A tyrosine on a helix of the target, an ABM domain-containing protein, is the landmark of this site, its ring available for a binder to lean on. Nearby lies a hydrophobic pocket, bordered by a strand with backbone groups free to hydrogen-bond. The binder is an 84-residue minibinder. All structures and binding effects here are computed rather than measured.

Target sequence: MSIEYIRFKIGEEHQFNFVQAIREACKIIAAYPECLNYEIIQCEEDTTLFVWRIAWTSTDAHLNGFRKDKIFEPFYQLMQPFISFIQEMNHYNKIV

Starting binder: SFEEIEEEVEEELEERLEEAAEKFEEENGRAALGNGSLIKLFLSKLERVGYSILRKYRKRYGFSEEELERLENLKDKVISSYFF

A model of the two together, with the target as the first chain:
């Protein structure tokens, strides 16, 4: 199991569109068999900061499965405007 | 045909963008995407390569407005595959 951790910094003027897009994008990834679960959370101390946590069956299933699947096309069309707001995009192993 | 050219463009995008991504990782390390400034730089480098490829084909073939839009969408698709 691999945890994808995408941190965004989304200015207030962009947040409505970001949340609308990510709600639809989450429906897409939830339908993908190798996506185990997801959540999108907003920082209380700084409301411009968001984290998208996606659990994949493996890093390979994410990078060579989901990203290369035809389902990726509607996903990238929703999320493309927000690529420049990404502050981190890494895979993590659960330690505890 | 345009479809044959579109396939050629996609193949070149895939090859050249992968080379750029490998070079970026080599220069900046495997953990580069833990830094927002490096993520923006990565996107900028991929966009520069993608734009250069499209400009080359545009000079060669003289595409319609619809054909240019399809090629721009193709570029955006391949670049986006390096994110999320």
């Amino acid at each position: 199991m691999s945890i994808e951790y995408i941190r965004f910094k989304i200015g207030e003027e962009h947040q409505f569109n970001f949340v609308q897009a990510i709600r639809e994008a989450c429906k897409i990834i939830a339908a993908y068999p190798e996506c185990l679960n997801y959540e999108i959370i907003q920082c209380e101390e700084d409301t411009t900061l968001f984290v998208w946590r996606i659990a994949w069956t493996s890093t390979d299933a994410h990078l060579n499965g989901f990203r290369k699947d035809k389902i990726f096309e509607p996903f990238y069309q929703l999320m493309q405007p927000f690529i420049s707001f990404i502050q981190e995009m890494n895979h993590y192993n659960k330690i505890v | 045909s345009f479809e044959e050219i579109e396939e050629e463009v996609e193949e070149e995008l895939e090859e050249r963008l992968e080379e750029a991504a490998e070079k970026f990782e080599e220069e900046n390390g495997r953990a580069a995407l833990g830094n927002g400034s490096l993520i923006k730089l990565f996107l900028s480098k991929l966009e520069r390569v993608g734009y250069s490829i499209l400009r080359k084909y545009r000079k060669r073939y003289g595409f319609s407005e619809e054909e240019l839009e399809r090629l721009e969408n193709l570029k955006d698709k391949v670049i986006s595959s390096y994110f999320f």

That tyrosine is target Y76, and the binder's third helix meets it through N73, K77 and S80, while binder D76 hydrogen-bonds to target Q80. The binder's last residue, F84, sits in the pocket formed by target I6, F8, F75, M79, I83 and I86, with binder F83 alongside. On the strand side, binder L33 and G36 pair their backbones with target M89 and Q87, and binder I39 and L43 add packing from the second helix.

The first candidate carries I39K/F84S, and its predicted complex with the target is far less stable than the starting one. Binder I39 normally covers target I86, Q87 and E88, while F84 fills the pocket and bonds through its backbone to target H62. The variant cannot be placed reliably, so there are no new contacts to read. Losing hydrophobic burial is the likely cost, though the two changes cannot be separated.

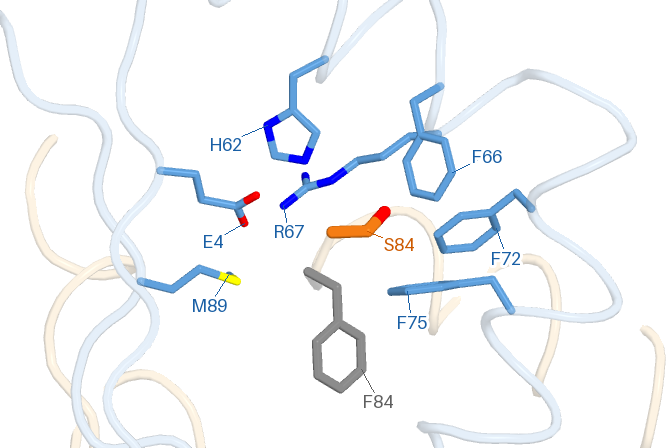
F84S laid onto the earlier design's pose, with the old side chain gray, the new one orange, and target E4, H62, F66, R67, F72, F75 and M89 blue. Each close-up shows one of several predicted models, with close polar atoms joined by dashes; some don't hold up in repeat predictions, and the text doesn't count them.

S81D, in the third helix, makes the modelled binder much less sticky toward the target. The serine only grazes target R67 and F72. The aspartate gains a hydrogen bond from its backbone to R67, but binder L43 loses touch with target S84. An acid near an arginine sounds attractive, yet a carboxylate may be costly to strip of water beside the F72 ring.

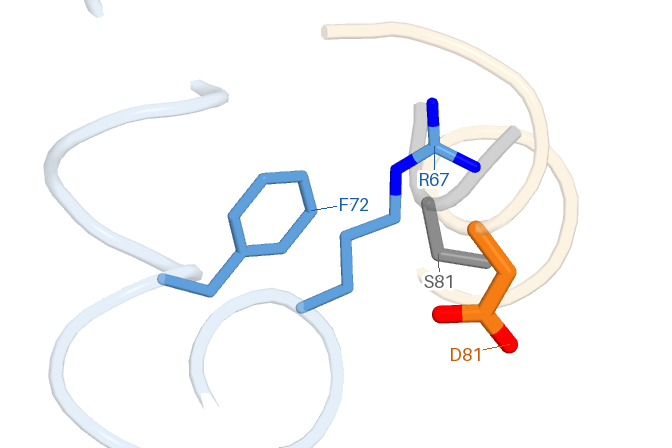
S81D with target R67 and F72.

For F83Y, predicted binding is far lower. In the binder's terminal loop, the phenylalanine rests on target I83 and M89, and the tyrosine keeps both and adds I86. These contacts do not explain the loss, though the hydroxyl may end up in greasy surroundings without a partner.

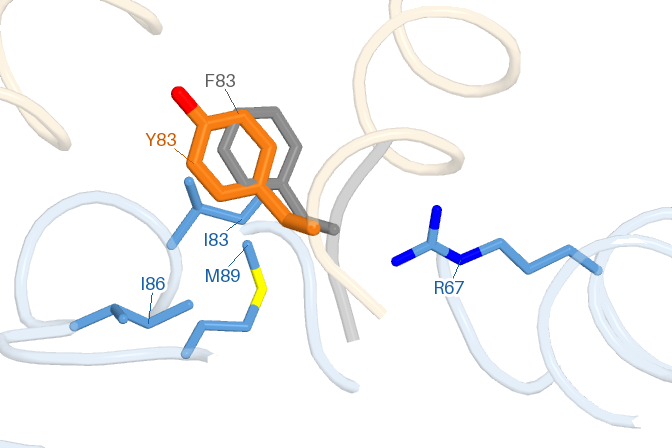
F83Y with target R67, I83, I86 and M89.

Following G34R, the target is expected to be bound worse than by the running best, still the starting design. This loop glycine lightly brushes target Q87, E88 and N90. Arginine lies against N90, while binder I39 loses its packing on E88. Perhaps the loop needs glycine's small size or flexibility to sit well along the strand.

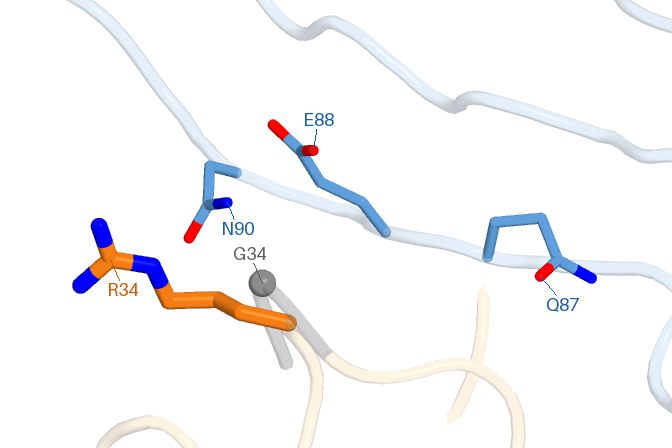
G34R with target Q87, E88 and N90.

Relative to the running best, G36L/F83M is predicted to strongly disfavor complex formation. Leucine replaces the glycine's backbone hydrogen bond to target Q87 with simple packing, while methionine keeps the phenylalanine's partners, target I83 and M89. Elsewhere, binder L33 gains packing on target M89 and binder L43 leaves target S84. Either the broken backbone pairing or the missing ring could be responsible.

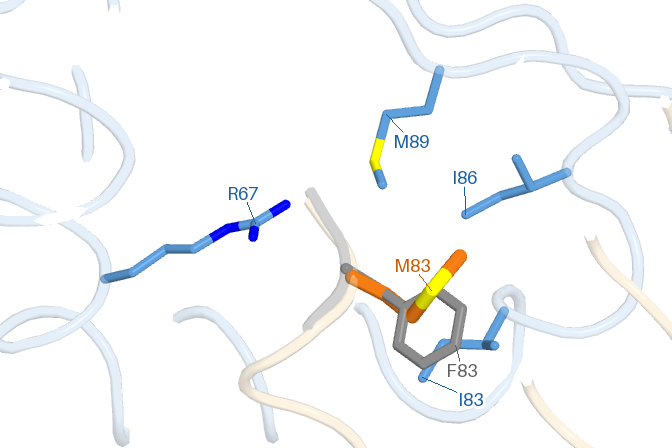
F83M with target R67, I83, I86 and M89.

With L33V/K77Y, the computed complex is less stable. Valine preserves the loop's backbone bond to target M89 and also packs against that residue. On the third helix, tyrosine keeps the lysine's contact with target Y76 and reaches F72 as well. The added contacts do not account for the decline, and neither change is tested alone.

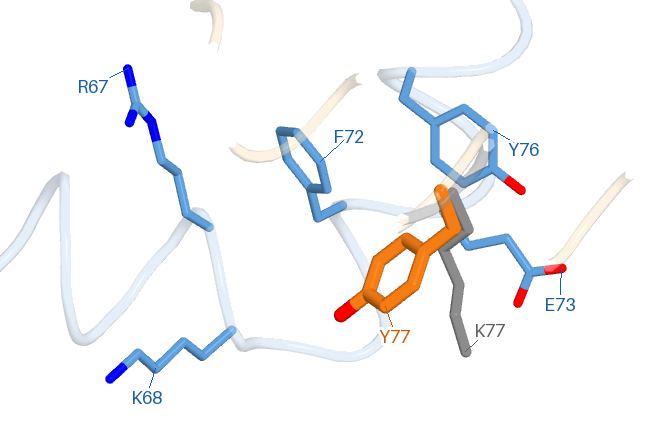
K77Y with target R67, K68, F72, E73 and Y76.

L43Y renders the binder stickier toward the target in the prediction. The leucine, on the second helix, touches target I83 and S84, whereas the tyrosine packs against I83 alone. A broad, rigid ring plausibly covers that isoleucine better, with a hydroxyl that can tolerate solvent. This candidate becomes the running best, and Y43 is carried forward.

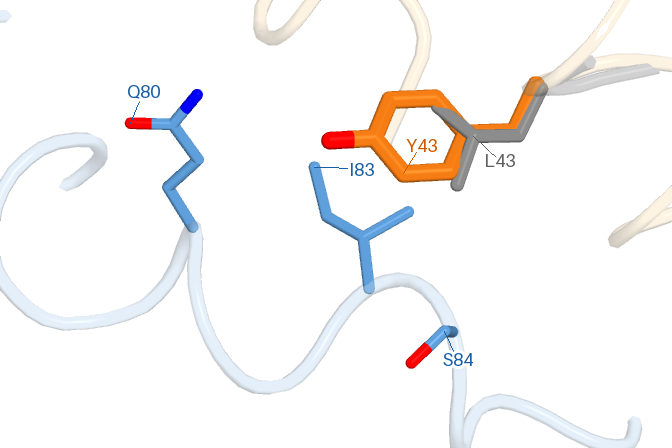
L43Y with target Q80, I83 and S84.

For L33R, predicted binding holds steady. Arginine retains the backbone pairing with target M89 and adds a hydrogen bond to that residue's backbone, and binder I39 now touches M89 too. The new bond may do little more than replace one to water, suggesting that the main chain does the work here. The binder keeps L33.

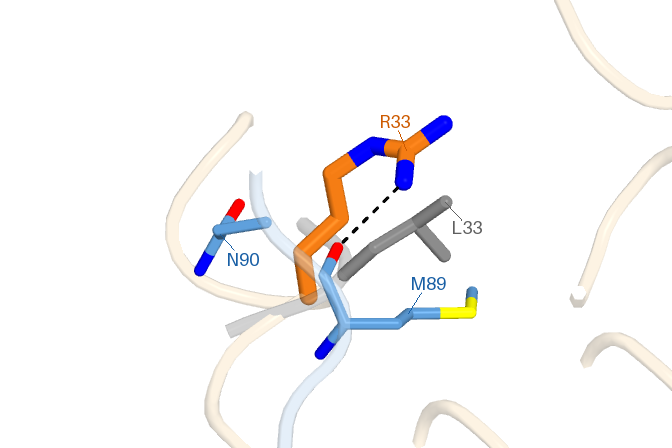
L33R with target M89 and N90.

Following L33P/I39S, the target is expected to be bound far worse than by the running best. Proline keeps the backbone bond to target M89 and packs against I86, E88 and M89. Serine trades the isoleucine's packing across target I86, Q87 and E88 for a hydrogen bond to the I86 backbone. Binder R30 gains a bond to target N90, but binder F83 loses target M89 and binder F84 loses target I6. Together, the changes seem to unsettle the terminal rings.

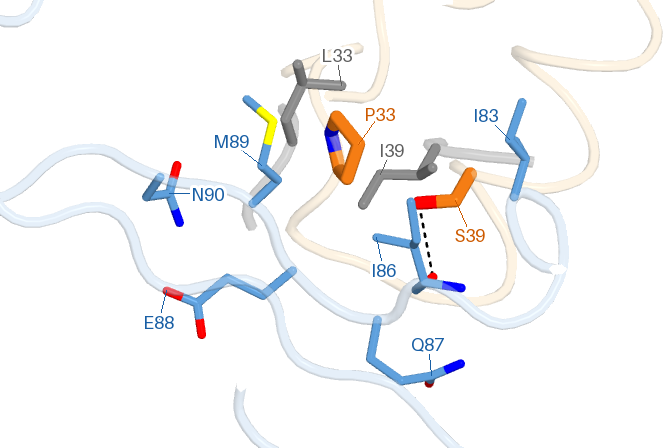
L33P/I39S with target I83, I86, Q87, E88, M89 and N90.

Against the running best, S81W/F83M appears in the model to disfavor complex formation heavily. Tryptophan turns the serine's light touch into hydrogen bonds with target R67 and packing on K68 and F72. Methionine holds target I83 and M89 but loses I86, which binder F83 reaches in the running best. Binder N73 also loses its bond to target Y76. The bulky indole may displace the helix, though the lost phenyl ring could matter as much.

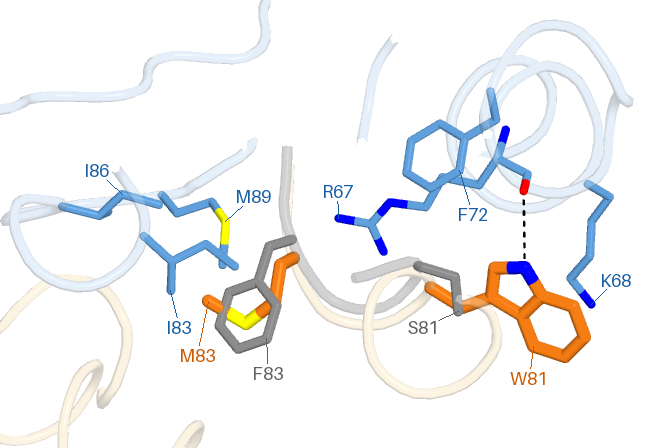
S81W/F83M with target R67, K68, F72, I83, I86 and M89.

After K77M, the predicted complex is about equally stable. Methionine lies on target Y76 as the lysine does and extends to E73. Both side chains offer the ring a flexible, unbranched stem, which may be why removing the charge matters so little. The running best is unchanged.

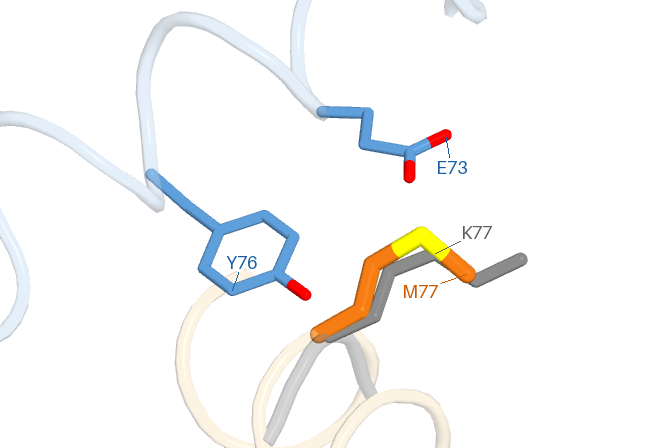
K77M with target E73 and Y76.

K77M/S80T makes the modelled binder stickier. Methionine again touches target E73 and Y76, and where the serine meets only Y76, threonine contacts target F72, Y76 and I83. Since K77M alone is neutral, the gain points to S80T, at least alongside the methionine. Its extra methyl probably fills a small hydrophobic gap. Both changes join Y43 in the new running best.

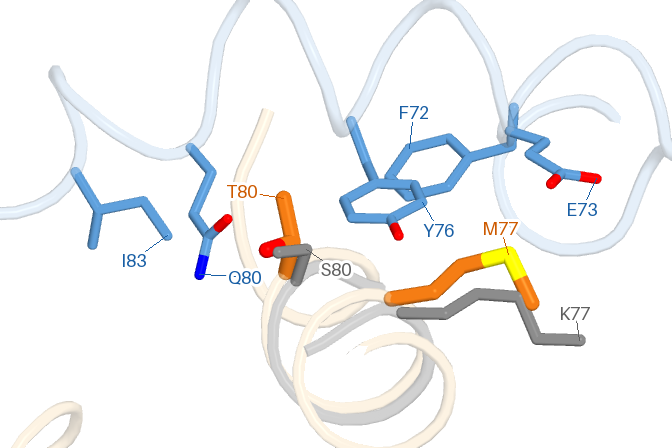
K77M/S80T with target F72, E73, Y76, Q80 and I83.

For N73S, computed binding is essentially level. This third-helix residue hydrogen-bonds to target Y76 through its backbone, and serine does the same, so the asparagine side chain seems dispensable. The change is not kept.

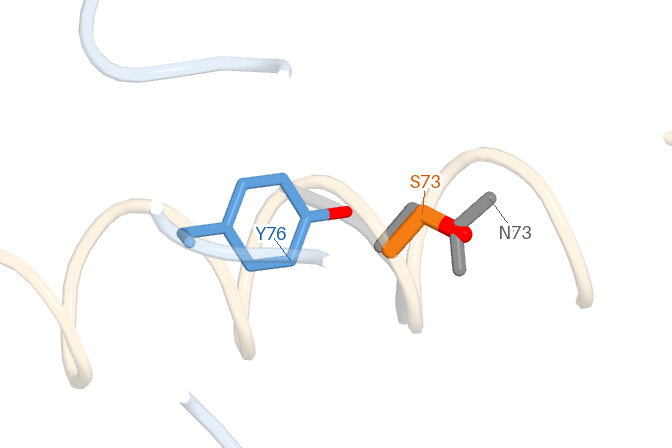
N73S with target Y76.

Following R48K, the target is predicted to be bound about as well as by the running best. Neither residue makes lasting contact with the target from this spot on the second helix, and the positive charge is conserved. Binder R48 stays.

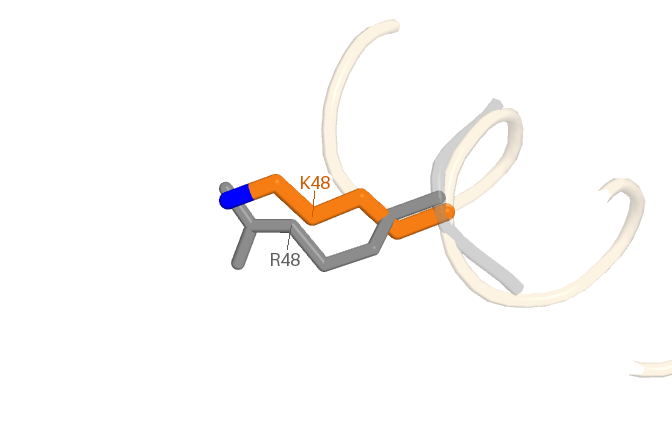
R48K, with no target residue near enough to draw.

Compared with the running best, S81I/F84R is computed to strongly disfavor complex formation. Binder S81 by now rests on target F72 and bonds through its backbone to R67, while binder F84 occupies the pocket. No trustworthy bound arrangement emerges for the variant. Putting a charge into that hydrophobic pocket is the obvious suspect, although the branched isoleucine may contribute.

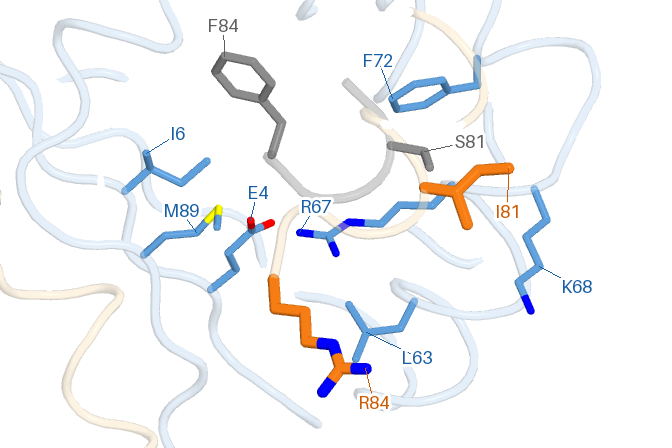
S81I/F84R laid onto the earlier design's pose, with target E4, I6, L63, R67, K68, F72 and M89.

With L41E, the modelled complex is about as stable as before. Neither leucine nor glutamate engages the target steadily from this second-helix position, which probably explains why so sharp a switch in chemistry passes unnoticed. The binder retains L41.

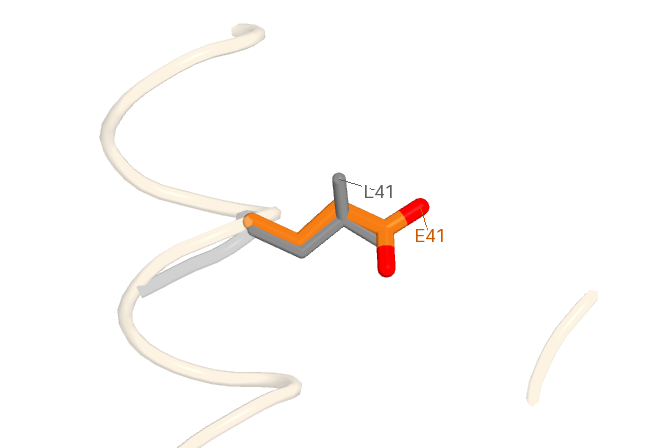
L41E, with no target residue near enough to draw.

Y82F leaves the binder no more or less sticky in the prediction. At the end of the third helix, either ring only skims target R67 and M89, so the hydroxyl appears to add little to the interface. The tyrosine remains.

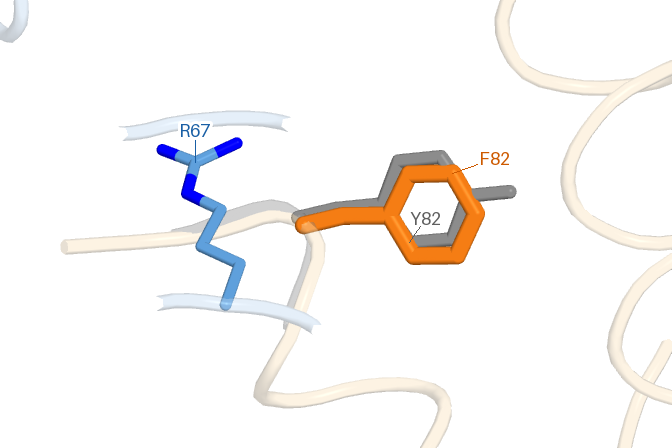
Y82F with target R67.

For Y43R, predicted binding is lower. Arginine still lies against target I83, so the difference is not one of partners. A flexible, charged chain presumably covers an isoleucine less well than a ring does, and an advantage for the ring also fits the earlier comparison with leucine. Binder Y43 is retained.

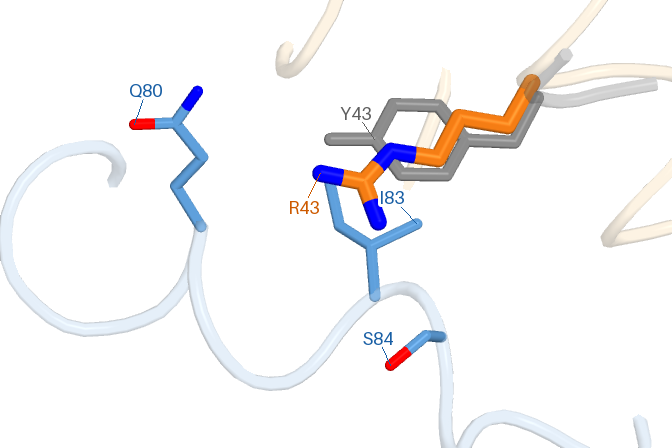
Y43R with target Q80, I83 and S84.

Following T80Y, the target is expected to be bound far worse than by the running best. Tyrosine keeps target Y76 and I83 and gains packing and a hydrogen bond with Q80, but gives up F72. Along the helix, binder N73 loses its bond to target Y76, binder D76 its packing on target Q80, and binder M77 its contact with target E73. A gap that suits threonine better than serine is apparently too tight for a ring, which may lever the helix away.

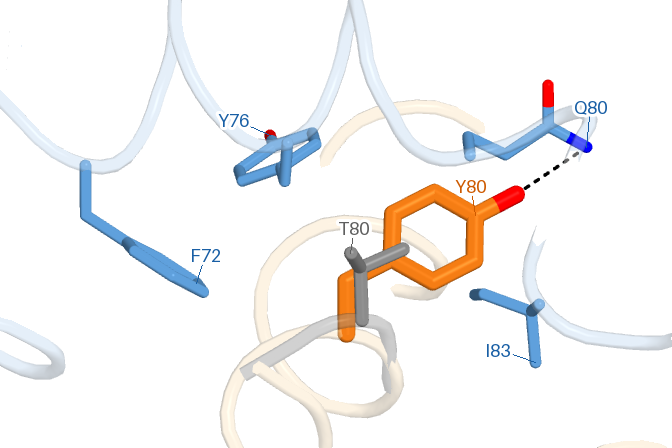
T80Y with target F72, Y76, Q80 and I83.

The best design overall is therefore L43Y/K77M/S80T. Its predicted binding is far better than that of the starting design, and its interface is modelled with confidence.

Final binder: SFEEIEEEVEEELEERLEEAAEKFEEENGRAALGNGSLIKLFYSKLERVGYSILRKYRKRYGFSEEELERLENLKDMVITSYFF

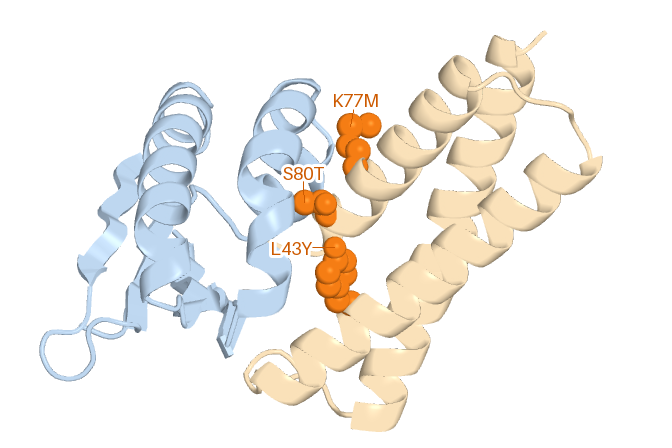
The whole final complex, with the target pale blue, the binder pale orange and the side chains changed by L43Y/K77M/S80T as orange spheres.

The predictions favor a binder that ends in two phenylalanines, F84 in the target's hydrophobic pocket and F83 against target I83, I86 and M89. Even an added hydroxyl is costly at binder position 83, while the case for F84 rests on its contacts and on paired changes. Along the target strand, they favor backbone hydrogen bonds from binder positions 33 and 36, glycine at 34 and, again judging from paired changes, glycine at 36 and a hydrophobic side chain at 39.

Against the target's helical face, the predictions favor an aromatic ring at binder position 43 and a small, branched threonine at 80, with methionine or lysine at 77 and serine at 81. Binder positions 41, 48, 73 and 82 tolerate the changes tried. The things to avoid on the binder are polar or charged replacements for its hydrophobic contacts, an acid at 81, and bulk at 34 or 80 that gains a local contact at the expense of those around it.